A histidine, set on a strand among mostly hydrophobic side chains, distinguished this site on the aromatic-ring-hydroxylating dioxygenase from Actinomycetes. The binder was a 71-residue miniprotein. All structures and binding effects here came from computer modelling, and none was measured.

Target sequence: MTPTVATAPSTDLDISALYAQVQQFYAGQVRHLDTMRAEEFAASFTGDGVFDHRPGADPLVGRTAIAAAIREYQNTRHAADPVQRRHWFNMLQVFPQDDGTLRTEYYAVVLQTRPGVSEPMVGPSCFVTDVLAYEDGELRTKFRKVSPDYVV

Starting binder: GRKIWYKLARQIFETKEDAEKYIDKWKELYGDDPEAKLIASIKKNDNGTYEVTLMYYGSAEVLARLIPFFL

The predicted pose of the binder on its target:
């Protein structure tokens, strides 16, 4: 009889590496949004990606719609009232799914800074749920639902 | 739906005239929605500058049209 201590399954290392990969993905994705690189932000979604970005509006479906909405904001409201936004995604949880997607949950807040004003305003505090998928070998957002805390 | 209070903007100006122009600009961009109340105030600071605070009172749905893309 050979006593064997089972080695920890590689899934623990895979989970830690996956968590880091997801964090790196989000850092890049929100940088595109914070600098209003509409096409780059939209490309971080899958081709059929759904961005359910605010209560009371229809979700944005597909990269063309997502990019167009960001360009519209950039050319209208941002042009008229510039605000530097910093999206902070925190308290991330990653839940691998049997179909190979990742479900994620996290807190989000946007700090908003206007020209010449040192004190940022705090934007909505939100709970966010995503589905991430691999498309063409790249991690991308398939679905995002934003739930601002002010909505009852 | 239930109505909420939300701070839309806080900005500081060297003159009262510029503060008033900023408020007028917000009224042009955001002020025609019959379901929204935009409330502006100007406060003169001790250092002689003028501080504008702009508040929204209304539904979350209308607020979403005023603040597209927070995530």
């Amino acid at each position: 009889m050979t006593p064997t201590v089972a080695t920890a399954p590689s899934t623990d290392l895979d989970i830690s590496a996956l968590y880091a990969q997801v964090q790196q993905f989000y850092a890049g994705q929100v940088r595109h949004l914070d600098t209003m690189r509409a096409e780059e932000f939209a490309a971080s979604f899958t081709g059929d990606g759904v961005f359910d970005h605010r209560p009371g509006a229809d979700p944005l479906v597909g990269r063309t719609a997502i990019a167009a909405a960001i360009r519209e904001y950039q050319n209208t409201r941002h042009a008229a009232d510039p605000v530097q936004r910093r999206h902070w995604f925190n308290m991330l949880q990653v839940f691998p799914q049997d179909d190979g997607t990742l479900r994620t949950e996290y807190y989000a807040v946007v700090l908003q800074t206007r020209p010449g004003v040192s004190e940022p305003m705090v934007g909505p505090s939100c709970f966010v749920t995503d589905v991430l998928a691999y498309e063409d070998g790249e991690l991308r957002t398939k679905f995002r639902k934003v739930s601002p805390d002010y909505v009852v | 739906g239930r109505k909420i209070w939300y701070k839309l903007a806080r900005q500081i100006f060297e003159t009262k005239e510029d503060a008033e122009k900023y408020i007028d600009k917000w009224k042009e961009l955001y002020g025609d929605d019959p379901e929204a109340k935009l409330i502006a105030s100007i406060k003169k600071n001790d250092n002689g500058t003028y501080e504008v605070t702009l508040m929204y009172y209304g539904s979350a749905e209308v607020l979403a049209r005023l603040i597209p893309f927070f995530l």

In the starting design, the binder's tail reached that histidine, H87, with L71 against the ring and the F70 backbone hydrogen-bonded to it. The binder's first strand lay along target R114, M121 and Y150, and its first helix faced target R77, A80 and D81.

Trial 1 made the substitutions Y6R and A60Q, for a large predicted loss. Binder Y6, on the first strand, had grazed target G123 and P124, while A60, on the second helix, had rested against target Y150. The variant could not be placed reliably. Long polar side chains may have suited these surfaces poorly, but either substitution could have been responsible.

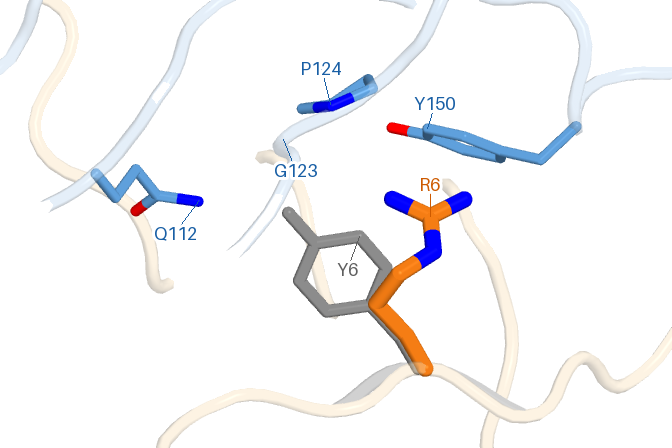
Y6R overlaid on the earlier pose near target Q112, G123, P124 and Y150, with the old side chain gray, the new one orange and target residues blue. These views use one predicted model apiece and draw its polar contacts as dashes; only those that persist from model to model count as bonds in the text.

Trial 2 combined L29F and L63H, and the result was far less likely to bind, by the model. Binder L29, on the first helix, had brushed target A80, and L63, on the second, had leaned on target Y150. Again no dependable pose emerged. A bulkier ring at 29 or a more polar one at 63 might have disturbed the fit.

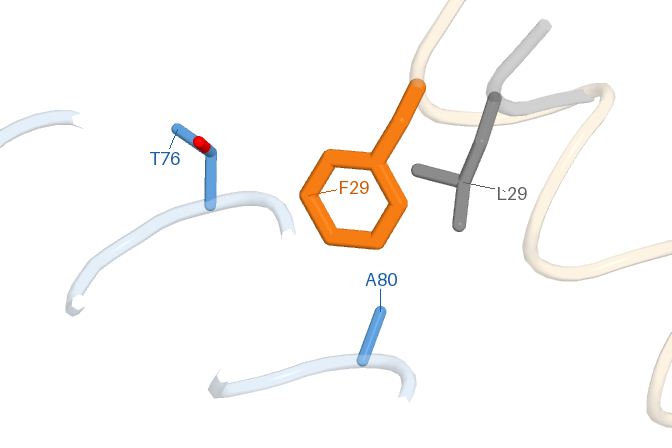
L29F beside target T76 and A80.

In trial 3, W26M with R65K raised predicted affinity greatly. On the first helix, M26 lay against target D81 as the tryptophan had, and on the second, K65 was as marginal to target R54 and R77 as the arginine. Elsewhere, binder Y30 gained a hydrogen bond to D81, while Y22 lost its bonds to D81 and R114. The slimmer methionine may have let the helix resettle, though the contacts did not clearly explain the gain. Both substitutions were carried forward in the new running best.

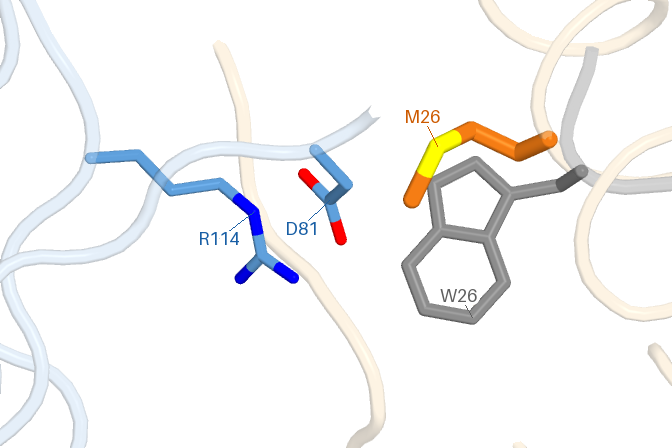
W26M with target D81 and R114.

Trial 4, A9L with L66E, was predicted to be deleterious. On the first strand, L9 pressed against target R114, which alanine had only skimmed, but its neighbor L8 lost a backbone hydrogen bond to R114, and binder R10 lost a salt bridge with target E119. The larger side chain may have displaced the strand. E66, on the second helix, retained the backbone bond to target R77. Neither substitution was kept.

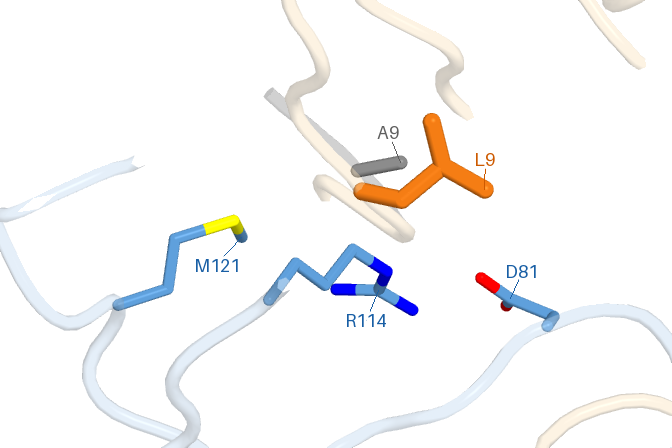
A9L among target D81, R114 and M121.

Trial 5 paired L54V with F70L and was predicted to be neutral. Binder position 54, on the third strand, stayed out of regular contact. F70 had occupied a pocket of target L33, F51, H53, A69, I70 and Y73. Leucine retained L33, H53, I70 and the backbone bond to H87, suggesting that a smaller hydrophobic group could serve here. The running best stood.

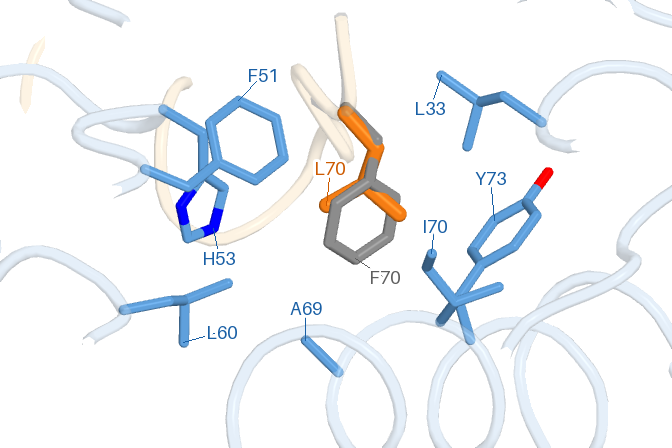
F70L amid target L33, F51, H53, L60, A69, I70 and Y73.

With Y6A and L29R in trial 6, predicted affinity fell sharply. In the running best, binder Y6 hydrogen-bonded to target Q112 and touched P124, while L29 covered target A80. The variant had no trustworthy pose. Alanine removed the ring and its hydroxyl, and arginine put a positive charge near target R77, so either could plausibly have hurt.

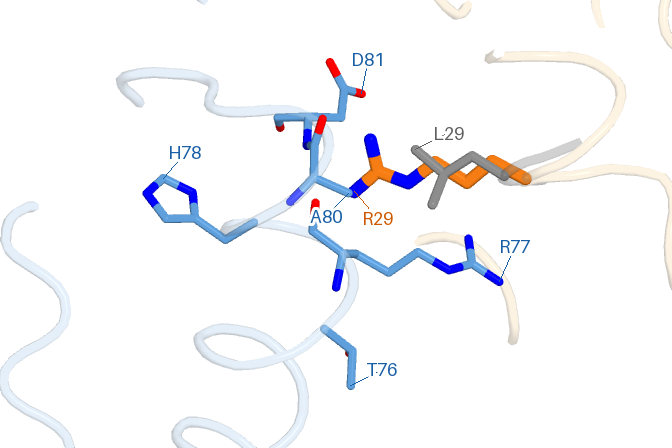
L29R overlaid on the earlier pose near target T76, R77, H78, A80 and D81.

Trial 7 introduced K7R and F70W, leaving predicted affinity essentially unchanged. On the first strand, R7 met target M121 just as lysine had. W70 gave up most of the phenylalanine's contacts and the bond to H87, lying instead against target F51 and V146. The site apparently had room for a larger hydrophobic ring in another position, but the pair was not adopted.

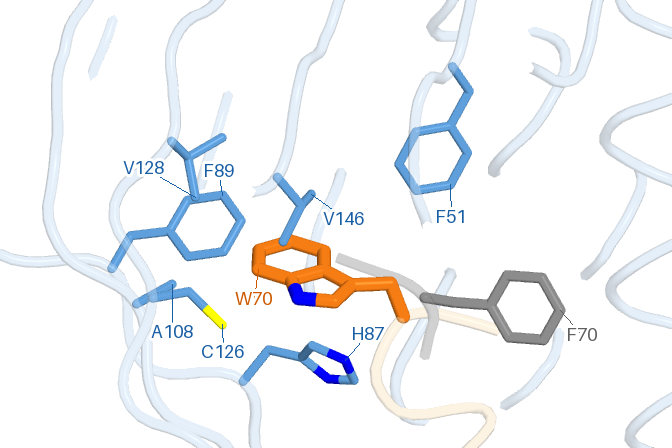
W70 from the F70W substitution, with target F51, H87, F89, A108, C126, V128 and V146.

Y30F and A64P, in trial 8, were computed to be unfavorable. Without the hydroxyl, binder F30 still touched target R77 but lost the hydrogen bond to D81. On the second helix, P64 shifted from target R54 and P55 to Y150, losing the backbone bond to R54. Proline also tends to strain a helix, so both substitutions had a plausible cost.

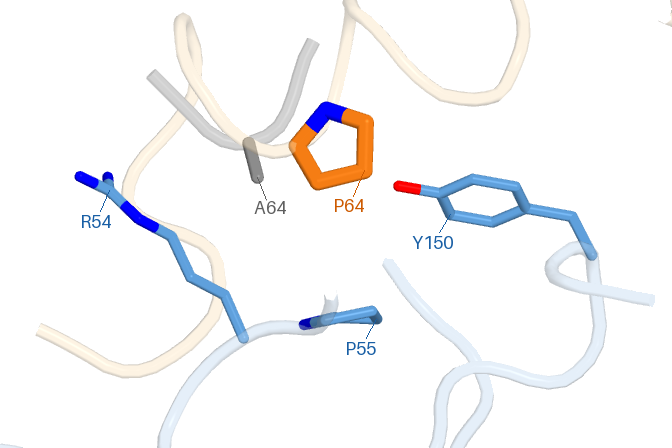
A64P near target R54, P55 and Y150.

Trial 9 brought A64M and F70R, and a large predicted loss. Binder M64 reached target P55, Y150 and V151 but, like the proline, lost the bond to R54. R70 left the pocket, lost the bond to H87 and came close to target R85. Vacating a hydrophobic pocket while bringing like charges together probably contributed, although A64M could have shared the blame.

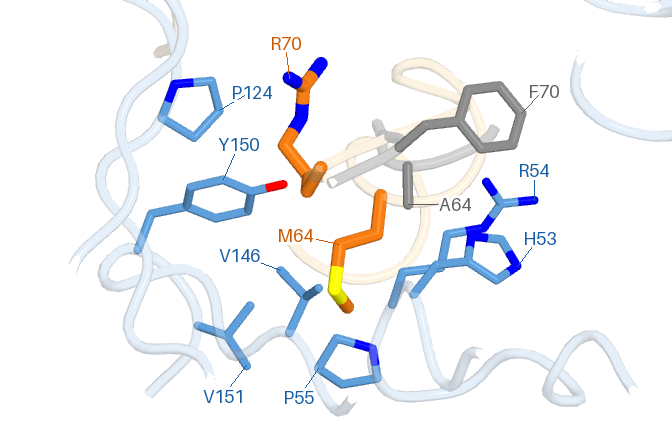
F70R and A64M with target H53, R54, P55, P124, V146, Y150 and V151.

The design in trial 10, with Y30R and F70Y, was less likely to bind, by the model. Binder R30 no longer held target R77 or D81, perhaps repelled by the former. Y70 moved out of the pocket toward target P124, V146 and P148 and hydrogen-bonded to Y150. Its hydroxyl may have been awkward to bury, and the new contacts evidently did not offset the combined losses.

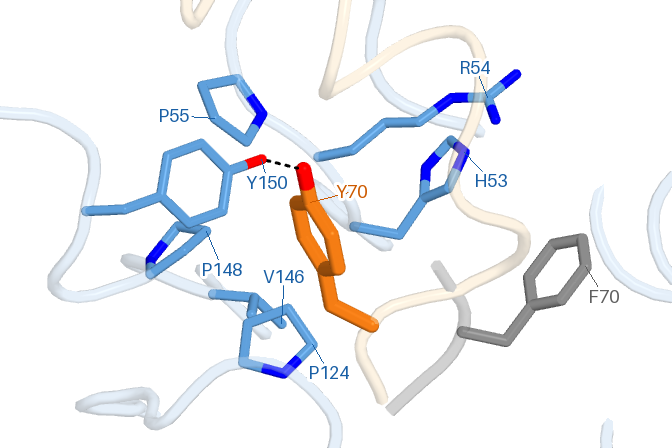
F70Y near target H53, R54, P55, P124, V146, P148 and Y150.

Trial 11 joined K7N to F70L, and predicted affinity was lower. Binder N7 still touched target M121. L70 sat against target L33, F51 and I70, keeping the backbone bond to H87 and adding one to R85. Since F70L had been tolerated in trial 5, suspicion fell on the shorter, uncharged asparagine, though the contacts offered no clear reason and L54V might have masked a cost earlier.

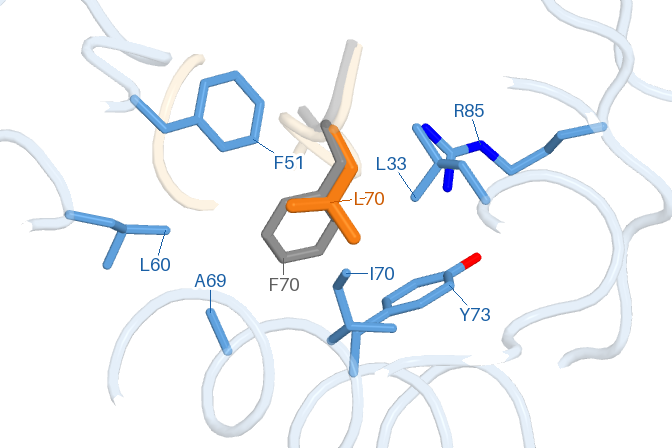
F70L with target L33, F51, L60, A69, I70, Y73 and R85.

In trial 12, F70I with L71Q produced a predicted loss. Binder L71 had nestled among target H87, A108, C126 and V146, with its backbone bonded to R144. The tail rearranged: I70 moved toward target P124, C126, V146 and P148, and Q71 took up space by L33 and F51. The backbone bonds to H87 and R144 disappeared, and a polar amide was probably a poor occupant for that hydrophobic pocket.

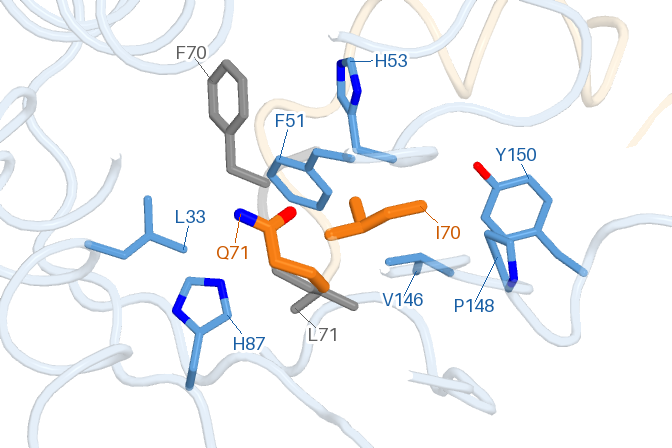
L71Q and F70I with target L33, F51, H53, H87, V146, P148 and Y150.

Trial 13, R2M with L66N, was computed to be strongly favorable. Near the binder's N-terminus, R2 had made no lasting contact, whereas M2 settled against target V152, a natural partner for a nonpolar side chain. N66 preserved the backbone bond to target R77. Binder Y6 gained contact with target Y150, and Y22 replaced Y30 as the hydrogen-bond partner of D81. Added hydrophobic contact was a plausible cause, but the substitutions were not separated. Both entered the new running best.

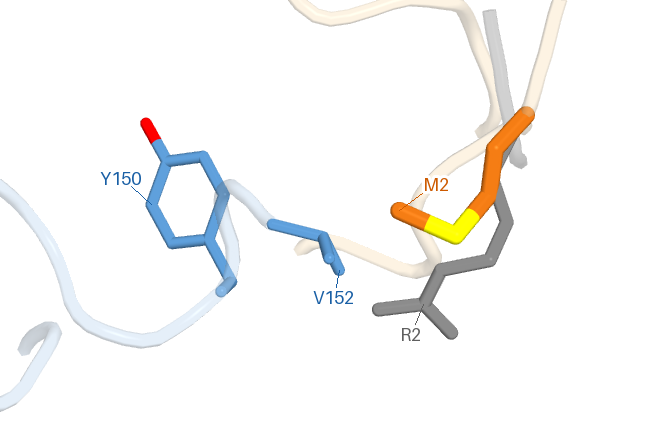
R2M beside target Y150 and V152.

Trial 14 applied K25A and N66L, which were predicted to be deleterious. On the first helix, K25 had hydrogen-bonded to the backbone of target A80, something alanine's side chain could not do. L66 kept its bond to target R77, but binder L29 lost its own, and Y22 lost its bond to R114. Either removing the lysine or restoring the leucine could have loosened this region.

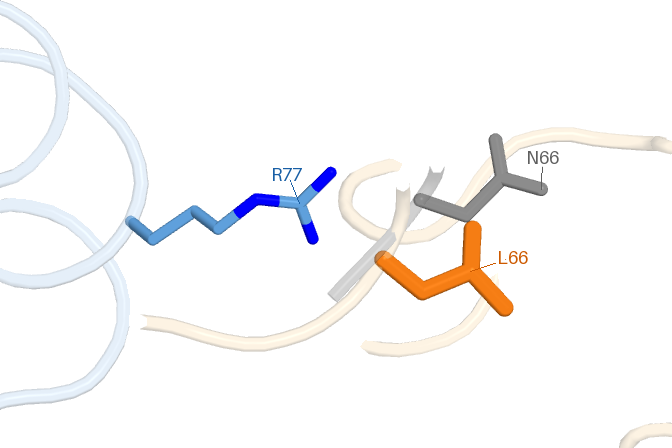
N66L next to target R77.

Predicted affinity dropped with Y6Q and L71F in trial 15. Binder Q6 only grazed target P124 and Y150, where tyrosine had offered a broad ring. F71 left the leucine's pocket, lost the bond to target R144 and hovered loosely near L33, F51, H53 and H87. Binder M2 also came off target V152. As with glutamine at 71, the tail shifted, hinting that shape mattered alongside hydrophobicity.

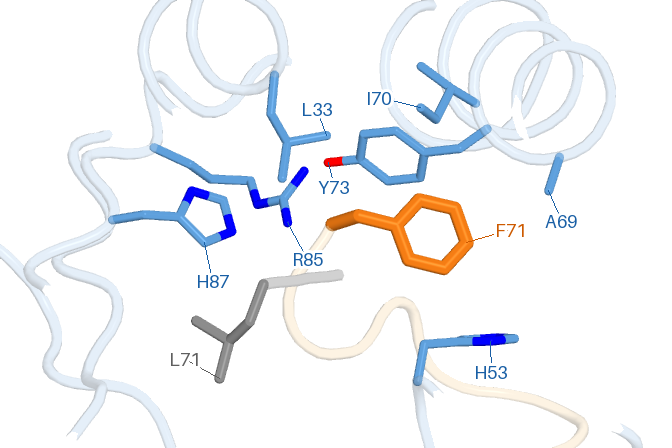
L71F, with the old binder overlaid on the new pose, near target L33, H53, A69, I70, Y73, R85 and H87.

Trial 16 combined Y22M and N66E, for a large predicted loss. On the first helix, Y22 had hydrogen-bonded to target D81 and R114, while M22 engaged neither. E66 exchanged the backbone bond to target R77 for a salt bridge, and binder Y6 slipped off target P124 and Y150. Losing the tyrosine may have mattered, but glutamate at 66 had also accompanied the decline in trial 4.

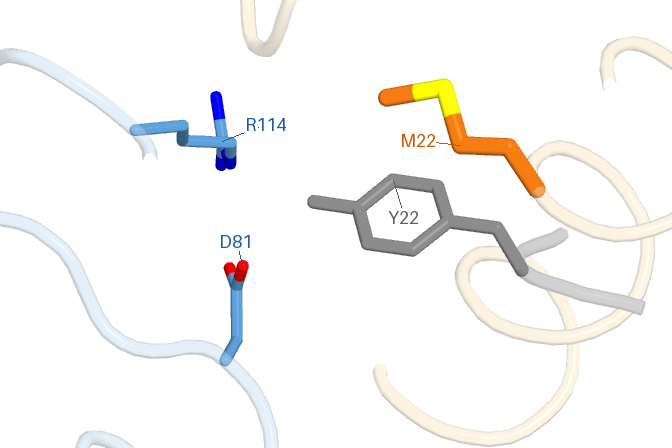
Y22M with target D81 and R114.

The best design overall came from trial 13. It carried R2M, W26M, R65K and L66N, had a confidently modelled interface and was far more likely to bind than the start, by the model.

Final binder: GMKIWYKLARQIFETKEDAEKYIDKMKELYGDDPEAKLIASIKKNDNGTYEVTLMYYGSAEVLAKNIPFFL

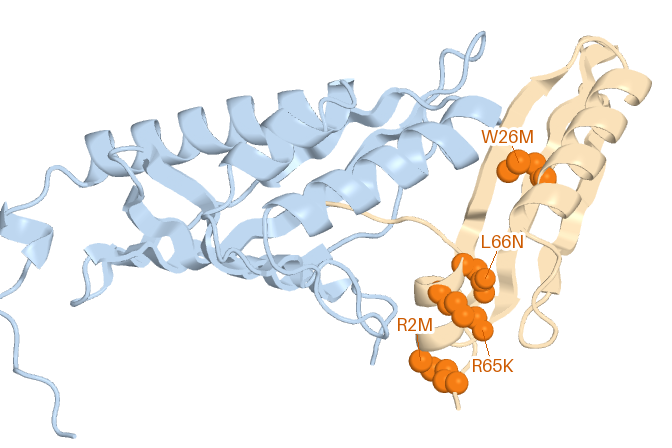
The final complex, with the target pale blue, the binder pale orange and side chains differing from the start as orange spheres.

For this target, the predictions favored a hydrophobic binder tail: F70 in the pocket around target L33, F51 and Y73, and L71 by A108, C126 and V146, with backbone bonds to H87 and R144. Leucine or tryptophan could be tolerated at 70, without a predicted gain. Around target V152, Y150 and P124, the favored binder had M2, Y6 and L63, with a long basic side chain at 7 against M121. Facing target R77, A80, D81 and R114, it had hydrogen-bonding side chains at 22, 25, 30 and 66 and nonpolar M26 and L29, while a small A64 sat beside target R54.

Because substitutions came in pairs, the cautions were inferences. The predictions argued against charged or polar side chains at binder 70, replacing Y6 or L71, arginine at 29 or 30, proline or methionine at 64, and glutamate at 66.